# Fitting a nanobody to a tyrosine recombinase

This site on a tyrosine recombinase from Enterobacterales poses a chemical problem: its helices mix oily side chains with charged and polar ones. A binder must cover the former without stripping the latter of water and leaving them unpartnered.

Target sequence: MPNRRYLTESEVHRLLVAAKQGRNPERDCCLIWMCYIHGCRVSEISHWRLSDVDFASECIYIHRLKNGFSTIHPLYPIEKEVLFSWIAKRSSYKNAESDWVFLSRNGNRISRQVMTPTY

Starting nanobody: QVQLVESGGGSVQPGESLRLSCQASGRNAFHYLMAWYRQAPGKQRELVARIILGIFEFYGDSAWGRFTISRDNTRNTVYLQMTSLNVEDTAVYYCNGQALKDSNAHKIETYWGRGTQVTVSS

Predicted starting complex, target first:
């Protein structure tokens, strides 16, 4: 994605307000926050796996789709709480035994179109 | 330069309700984590309730089932609705907020309000 820019604080705030009123507020708020904090594209974060999250070591293994390299990122206290709260709600989604962190209502890995507008 | 201002405290009788408000002001005012703490005379400050991203709620043991935290992101205000108050709820209630100062470094800055007194007595 040439000319990609990271979300600003004001953009994050507006996205969170909109997501809170949507059909999947916990999922989408968690997604927006993680994209902001880690500087990730939605297409990257949609591939996060539960097996890549290590709450005990307070880190997540992030796979970069564009260049294929993977990195270990710290999980800050707010991120742990948000992610844990989403995962608790996630148990009510279809196919909750899936390893994908972010699920659609149909139990599939979420698509990059979950968050419009564009990043 | 973030300022937190609590309001809504006062004196009530056991069994009554109060609603506390905390308004955040200033640039980068608290979008991410807001909380209520309380401190009774002679006791340590304790968590009452926390709300993250305006939607994820967590309650301390003393508040669970009786208090509700909520946030109006458009007014940058967090509320604590307290019901079924008893004498043990008498305390100064403090608003607390956490914001990112530098997203690239993930530096977190913590802010406290001055507190608002809640007194429950007959």
């Amino acid at each position: 994605m040439p000319n990609r820019r990271y979300l600003t604080e004001s953009e994050v705030h507006r996205l969170l307000v909109a997501a809170k009123q949507g059909r999947n507020p916990e999922r989408d708020c968690c997604l927006i926050w993680m994209c902001y904090i880690h500087g990730c594209r939605v297409s990257e974060i949609s591939h996060w796996r539960l097996s890549d999250v290590d709450f005990a070591s307070e880190c997540i293994y992030i796979h970069r789709l564009k260049n294929g390299f993977s990195t270990i990122h710290p999980l800050y206290p707010i991120e742990k709480e948000v992610l844990f709260s989403w995962i608790a709600k996630r148990s009510s989604y279809k196919n909750a035994e899936s390893d994908w962190v972010f699920l659609s209502r149909n139990g599939n890995r979420i698509s990059r179109q979950v968050m419009t507008p564009t990043y | 330069q973030v300022q937190l201002v609590e309001s809504g405290g006062g004196s009530v009788q056991p069994g009554e309700s109060l609603r506390l408000s905390c308004q955040a002001s200033g640039r980068n005012a608290f979008h991410y984590l807001m909380a209520w703490y309380r401190q009774a005379p002679g006791k340590q400050r304790e968590l009452v309730a926390r709300i993250i991203l305006g939607i994820f709620e967590f309650y301390g043991d003393s508040a669970w089932g009786r208090f509700t935290i909520s946030r109006d992101n458009t007014r940058n205000t967090v509320y604590l609705q307290m019901t079924s108050l008893n004498v043990e709820d008498t305390a100064v209630y403090y608003c607390n907020g956490q914001a990112l100062k530098d997203s690239n470094a993930h530096k977190i800055e913590t802010y406290w309000g001055r507190g608002t007194q809640v007194t429950v007595s007959s």

All structures and binding effects here are computed, and only experiments could confirm them. Numbering is sequential along each chain. Every mutation is in the nanobody, whose binding loops are CDR1, CDR2 and CDR3. Each design is made from, and compared with, the best design so far.

## Design 1: alanine in place of Tyr32, leucine in place of Ile52, valine in place of Ile55, tyrosine in place of Phe56

What do these CDR1 and CDR2 mutations do?

Prediction: The modelled interaction gets weaker. The original residues cover target side chains including Trp33, Ile78 and Val82. The variant has no reliable pose, so its contacts cannot be read.

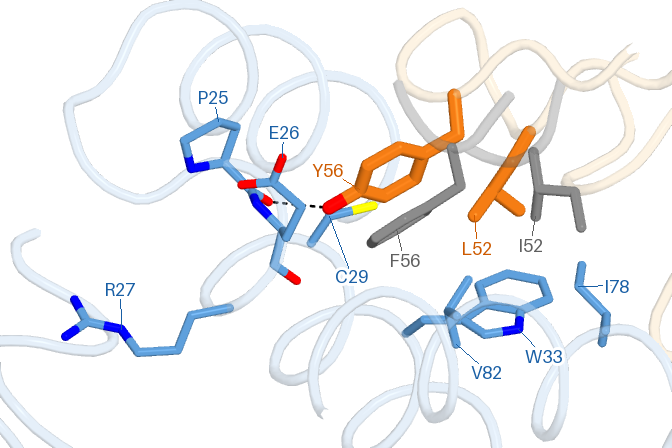
Tyrosine in place of Phe56 and leucine in place of Ile52 near target Trp33, Ile78 and Val82, with old side chains gray, new ones orange and target residues blue. The close-ups each come from a single predicted structure, whose polar contacts are dashed; only those that persist from model to model count as bonds in the text.

## Design 2: leucine in place of Ile52, isoleucine in place of Leu53, valine in place of Ile55, isoleucine in place of Leu100

How does exchanging similar side chains affect binding?

Prediction: It is expected to diminish binding, and the placement becomes uncertain. Leu53 and Leu100 both rest against the target's Trp33. All the replacements are oily, so shape may be the issue.

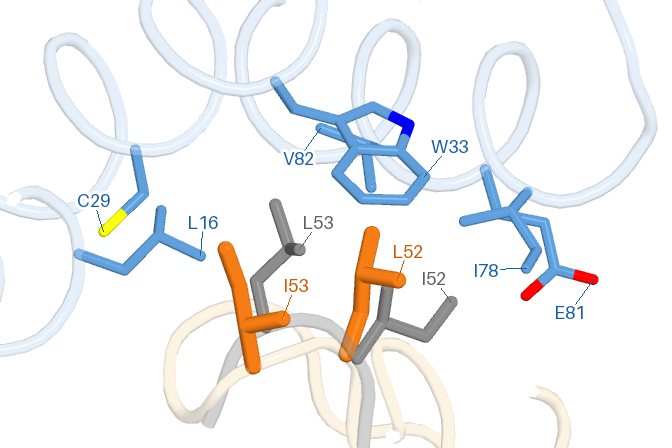
Isoleucine in place of Leu53 and leucine in place of Ile52, overlaid on the earlier pose near target Trp33 and Val82.

## Design 3: tryptophan in place of Tyr32, valine in place of Ile52, valine in place of Leu53, glutamate in place of Leu100

What follows from changing all three loops?

Prediction: A weaker binder is expected, with no settled pose. Leu100 lies against the target's Trp33, Tyr36 and Ile37, where a charge could be costly, though the other mutations may contribute.

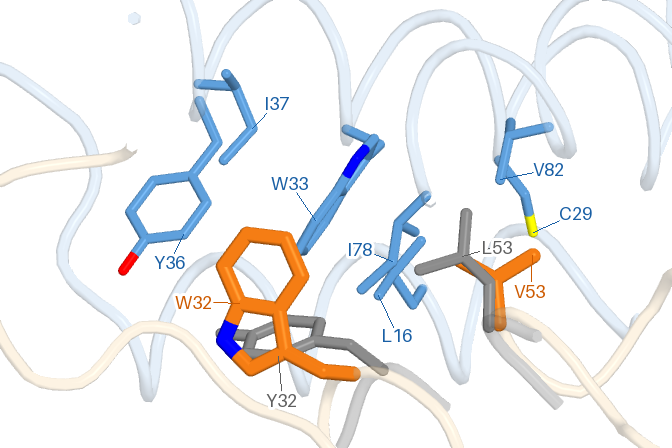
Tryptophan in place of Tyr32 and valine in place of Leu53, overlaid on the earlier pose near target Trp33.

## Design 4: leucine in place of Ile52

What does this CDR2 mutation do alone?

Prediction: It is predicted to diminish binding. Ile52 fits against the target's Ile78, Glu81 and Val82, while the leucine variant cannot be placed reliably. The residues are isomers, suggesting that the position of the branch matters.

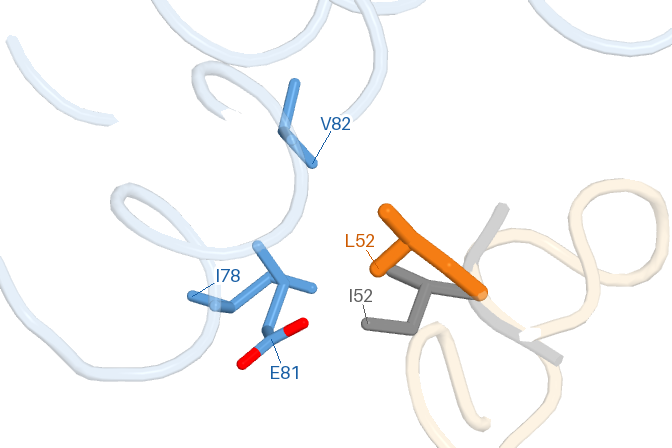
Leucine in place of Ile52 beside target Ile78, Glu81 and Val82.

## Design 5: proline in place of Tyr32, phenylalanine in place of Leu33, leucine in place of Gly54, threonine in place of Ile55

How does reshaping CDR1 and CDR2 fare?

Prediction: The modelled interaction weakens, and the pose is unresolved. Proline removes the ring that meets the target's Trp33, and threonine brings polarity where Ile55 meets its Pro25 and Cys29. No single cause is isolated.

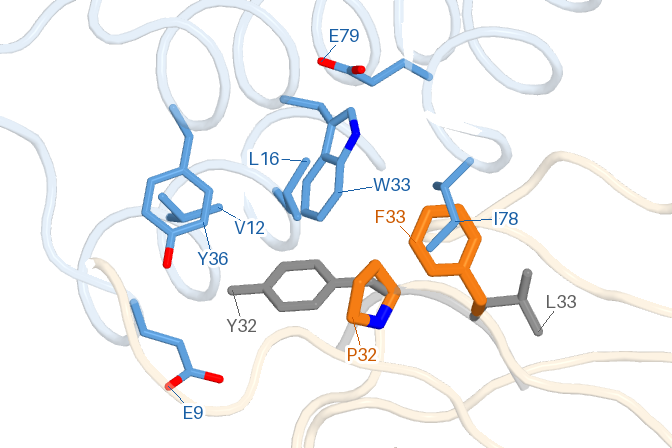
Proline in place of Tyr32 and phenylalanine in place of Leu33, overlaid on the earlier pose near target Trp33 and Ile78.

## Design 6: phenylalanine in place of His106

What happens when this CDR3 ring becomes nonpolar?

Prediction: The mutation is predicted to boost binding. Histidine touches and hydrogen-bonds to the target's Tyr76. Phenylalanine gives up the bond, keeps the touch and also reaches the target's Ile37, so added hydrophobic contact probably outweighs the loss. This becomes the best design so far.

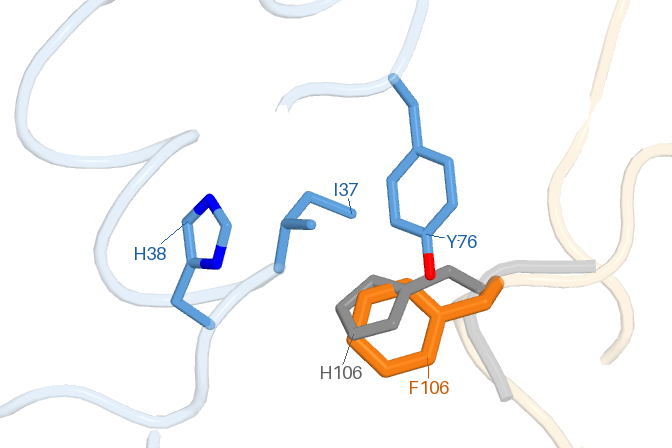
Phenylalanine in place of His106 beside target Ile37, His38 and Tyr76.

## Design 7: valine in place of Tyr32, arginine in place of Leu53, glutamine in place of Gly54

What is the effect of a more polar CDR2 with a smaller CDR1 residue?

Prediction: The modelled interaction gets much weaker, with no dependable pose. Leu53 sits among the target's Leu16, Cys29, Trp33 and Val82, plausibly a poor environment for a charge. Losing Tyr32's ring may also matter.

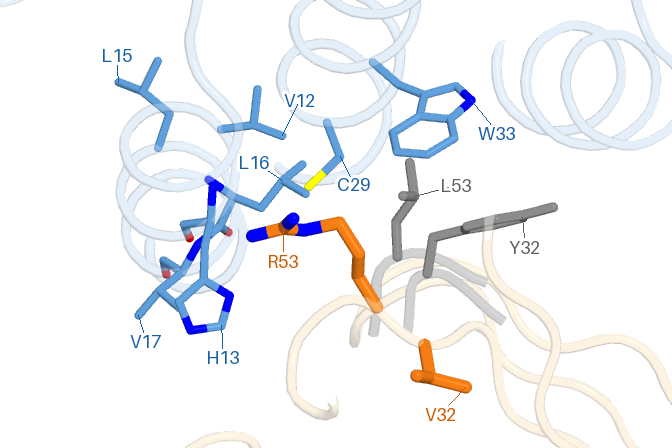
Arginine in place of Leu53 and valine in place of Tyr32, overlaid on the earlier pose near target Leu16 and Trp33.

## Design 8: glutamate in place of Leu33, valine in place of Ile52, tyrosine in place of Phe58, methionine in place of Leu100

How does this combination across the loops compare?

Prediction: It is expected to be a far weaker binder and cannot be positioned with confidence. Leu33 grazes the target's Ile78, and Ile52 presses against it. Adding charge and trimming bulk there could both hurt.

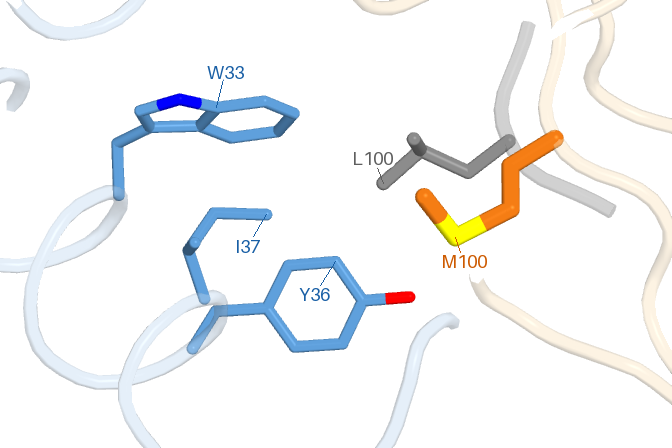
Methionine in place of Leu100, overlaid on the earlier pose near target Trp33, Tyr36 and Ile37.

## Design 9: arginine in place of Tyr32, threonine in place of Arg50, isoleucine in place of Leu53, serine in place of Ile55

What comes of moving a positive charge and altering CDR2?

Prediction: These mutations are predicted to diminish binding sharply, leaving the pose uncertain. Threonine cannot reproduce Arg50's salt bridge to the target's Glu81, and the new arginine replaces a ring lying on its Trp33 and Ile78. Their separate costs are unknown.

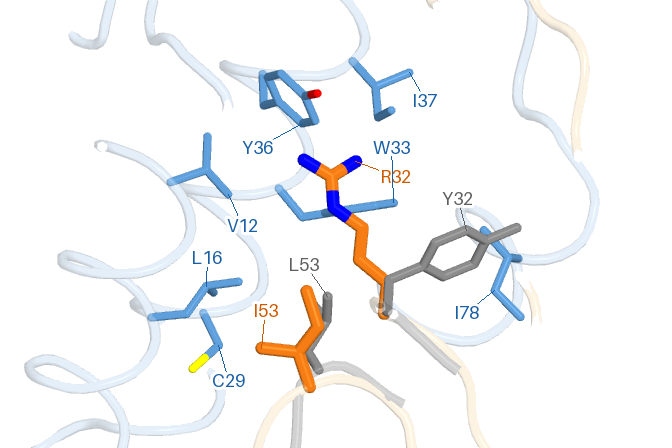
Arginine in place of Tyr32 and isoleucine in place of Leu53, overlaid on the earlier pose near target Trp33 and Ile78.

## Design 10: leucine in place of Phe30

How does an aliphatic residue compare with this CDR1 ring?

Prediction: The modelled interaction gets far weaker. Phe30 spans the target's Glu9, His13, Leu16 and Trp33, and its backbone hydrogen-bonds to Glu9. The variant finds no clear pose, suggesting that the broad ring helps seat the loop.

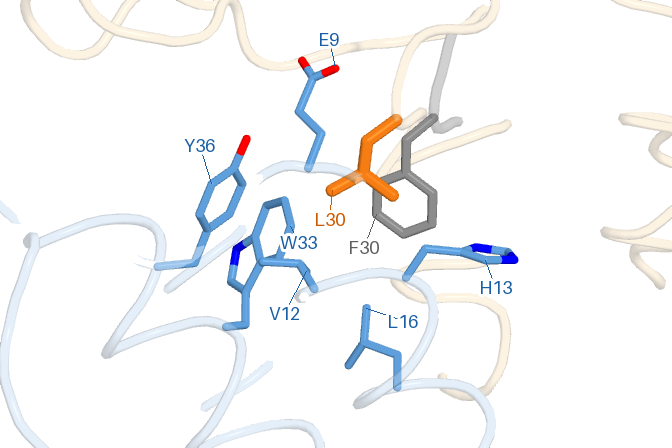
Leucine in place of Phe30 near target Glu9, His13, Leu16 and Trp33.

## Design 11: leucine in place of Gly54, tyrosine in place of Phe58, arginine in place of Asp102

What do two larger CDR2 residues and a CDR3 charge reversal do?

Prediction: Together they are predicted to boost binding greatly. Leu54 keeps glycine's backbone hydrogen bond to the target's Lys20 and adds a side chain against its Leu16 and Val17. Tyr58 still rests on the target's Glu81, but now hydrogen-bonds to that residue's backbone and to Ser85. Position 102 has no lasting contact before or after.

Elsewhere, Phe106 shifts from the target's Tyr76 to its Tyr36, and Ile52 leaves its Glu81. The new packing and hydrogen bonds plausibly explain the gain, although no mutation is isolated. All three carry forward.

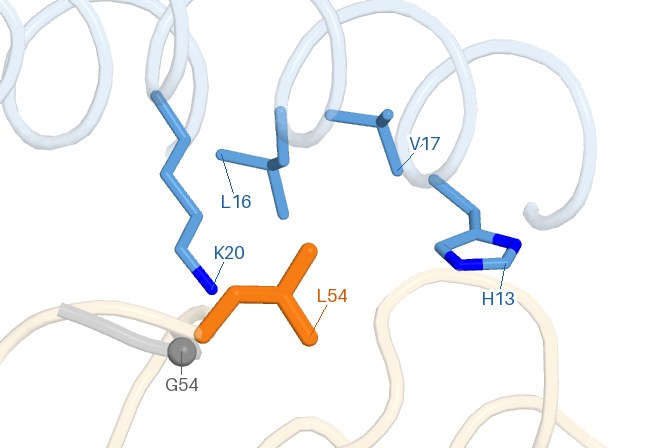
Leucine in place of Gly54 beside target Leu16, Val17 and Lys20.

## Design 12: leucine in place of Phe56, phenylalanine in place of Tyr58, isoleucine in place of Leu100, glutamate in place of Phe106

How do these CDR2 and CDR3 replacements fare?

Prediction: A much weaker binder is expected. Leu56 loses the target's Glu26, Phe58 loses both hydrogen bonds, and Glu106 trades the target's Tyr36 and Ile37 for Tyr76. Phe30's backbone bond also disappears. New contacts, including Ile100 with the target's Ile78, apparently cannot compensate.

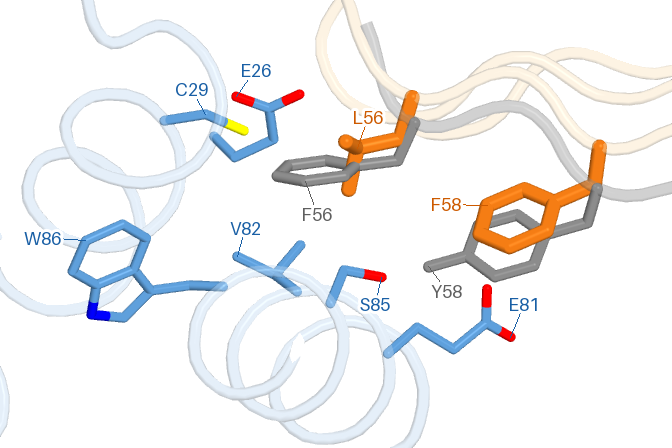
Leucine in place of Phe56 and phenylalanine in place of Tyr58 near target Glu26, Glu81 and Ser85.

## Design 13: leucine in place of Phe30, isoleucine in place of Leu53, aspartate in place of Leu54, leucine in place of Phe106

What results from removing two rings and making CDR2 more acidic?

Prediction: The modelled interaction gets weaker. Asp54 lies against the target's Lys20 but leaves its Leu16 and Val17. Leu30 and Ile53 also lose the target's Leu16 while gaining other neighbors, and Leu106 exchanges its Tyr36 for Tyr76. Uncovering Leu16 may contribute to the decline.

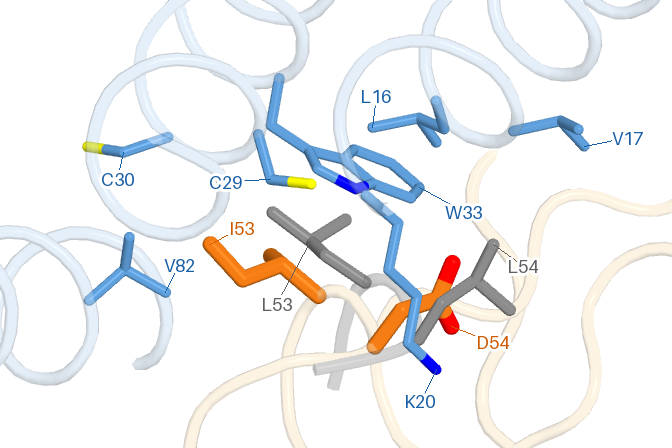
Isoleucine in place of Leu53 and aspartate in place of Leu54 near target Leu16, Val17 and Lys20.

## Design 14: tyrosine in place of Phe30, phenylalanine in place of Leu53, phenylalanine in place of Tyr58, tyrosine in place of Phe106

What does this set of aromatic mutations do?

Prediction: It is expected to diminish binding severely, and no trustworthy pose emerges. Phe53 may crowd leucine's space among the target's Leu16, Trp33 and Val82, while Phe58 lacks tyrosine's hydrogen-bonding hydroxyl.

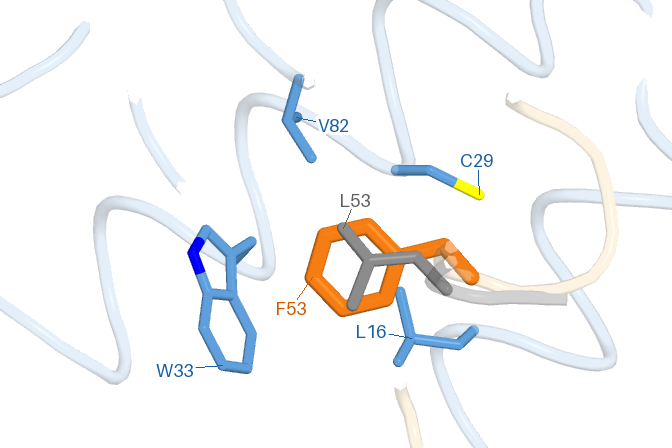
Phenylalanine in place of Leu53 near target Leu16, Cys29, Trp33 and Val82.

## Design 15: arginine in place of Lys101

Does the kind of positive group in CDR3 matter?

Prediction: The arginine variant is expected to be a weaker binder. Lysine has no persistent target contact, and arginine only brushes the target's Glu9. The contacts do not explain this outcome.

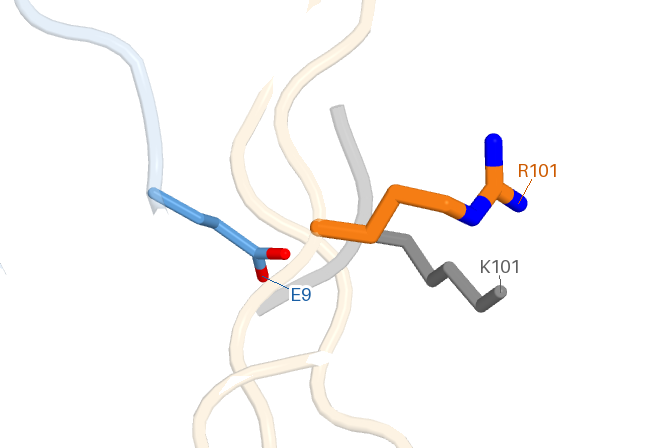
Arginine in place of Lys101 near target Glu9.

## Design 16: serine in place of Ala29, valine in place of Ile55, glutamate in place of Gln98, threonine in place of Lys107

What follows from trimming CDR2 alongside these CDR1 and CDR3 mutations?

Prediction: The modelled interaction gets stronger. Val55 keeps the target's Cys29 and exchanges its Pro25 and Glu26 for Lys20, while Leu53 shifts from its Leu16 to Cys29. Ser29, like alanine, just grazes the target's Glu9, and positions 98 and 107 remain without steady contacts. CDR2 may fit better, but the contacts give no clear cause. All four mutations enter the best design so far.

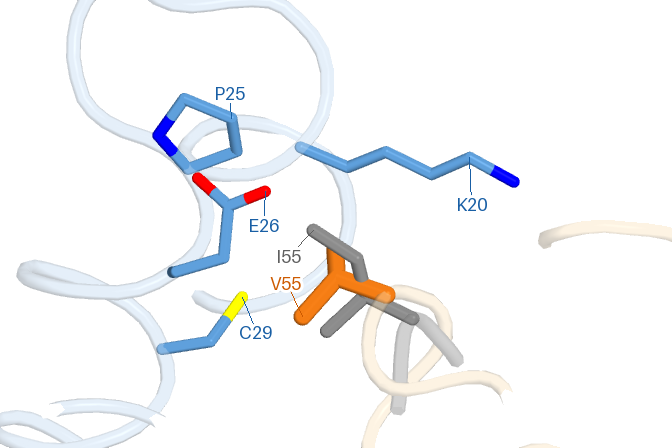
Valine in place of Ile55 near target Lys20, Pro25, Glu26 and Cys29.

## Design 17: histidine in place of Tyr32, tryptophan in place of Ile52, valine in place of Phe56

How does redistributing bulk in CDR1 and CDR2 affect binding?

Prediction: A far weaker binder is expected, with its placement in doubt. Tryptophan may be too large for Ile52's spot against the target's Ile78, and valine too short to span its Glu26, Val82 and Ser85 as Phe56 does.

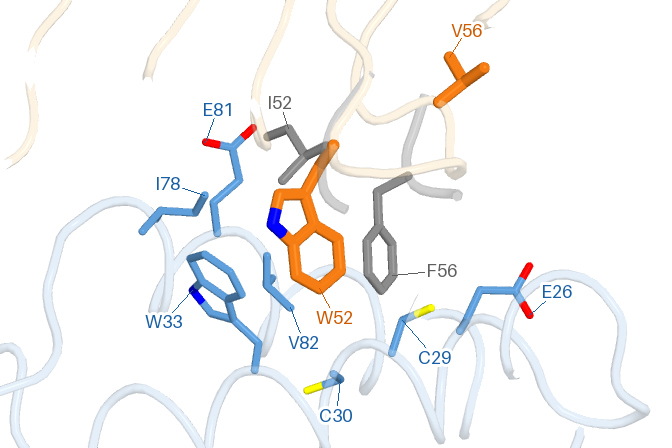
Tryptophan in place of Ile52 and valine in place of Phe56, overlaid on the earlier pose near target Glu26, Ile78 and Val82.

## Design 18: leucine in place of Phe30

What does this mutation do in the updated nanobody?

Prediction: It is again predicted to diminish binding greatly. Leucine keeps touching the target's Glu9 and His13 and gains its Val12 and Trp33, but loses Leu16 and the backbone bond to Glu9. Leu100 gains the target's Ile37. The ring's reach and the loop's placement seem to matter more than these additions.

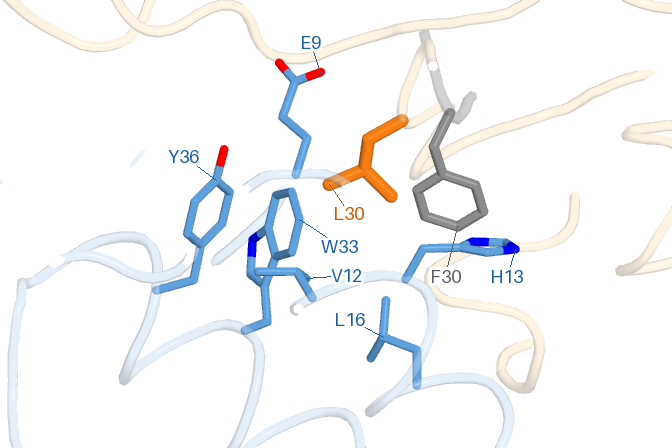
Leucine in place of Phe30 beside target Glu9, Val12, His13, Leu16 and Trp33.

## The resulting nanobody

Design 16 is the overall best, combining the mutations of designs 6, 11 and 16. It is expected to be a much stronger binder than the starting nanobody, and its interface is modelled with confidence.

Final sequence: QVQLVESGGGSVQPGESLRLSCQASGRNSFHYLMAWYRQAPGKQRELVARIILLVFEYYGDSAWGRFTISRDNTRNTVYLQMTSLNVEDTAVYYCNGEALKRSNAFTIETYWGRGTQVTVSS

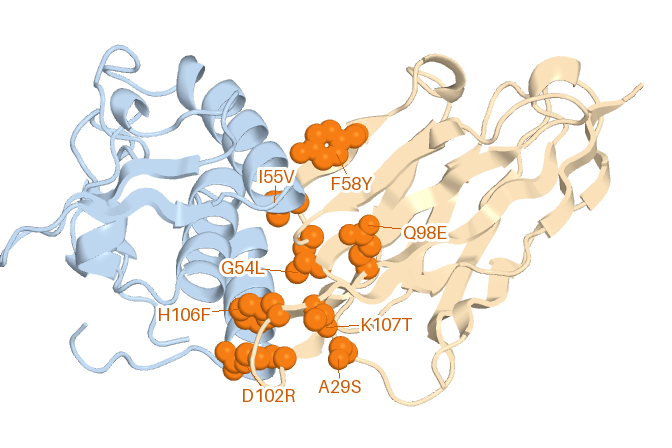
The final complex, with the target pale blue, the nanobody pale orange and side chains that differ from the start as orange spheres.

## What this target wants from a binder

The predictions favor closely fitted hydrophobic side chains supported by a few polar bonds. Single mutations give the clearest evidence: phenylalanine over leucine at binder position 30, against the target's Glu9, His13 and Leu16; isoleucine over leucine at 52, against its Ile78; and phenylalanine over histidine at 106, against its Ile37 and, in the final design, Tyr36.

Grouped mutations support the rest less directly. The binder's Tyr32, Leu53 and Leu100 surround the target's Trp33. Leu54 covers the target's Leu16 and Val17, the smaller Val55 meets its Lys20 and Cys29, and Phe56's ring spans its Glu26, Val82 and Ser85. For polar support, Arg50 pairs with the target's Glu81, Tyr58 hydrogen-bonds to its Ser85, and framework Asn73 bonds to its His13 and Lys20.

The predictions favor avoiding charges at the hydrophobic positions, keeping the rings at 30, 32 and 56, and treating even an exchange of leucine and isoleucine as a real change of shape.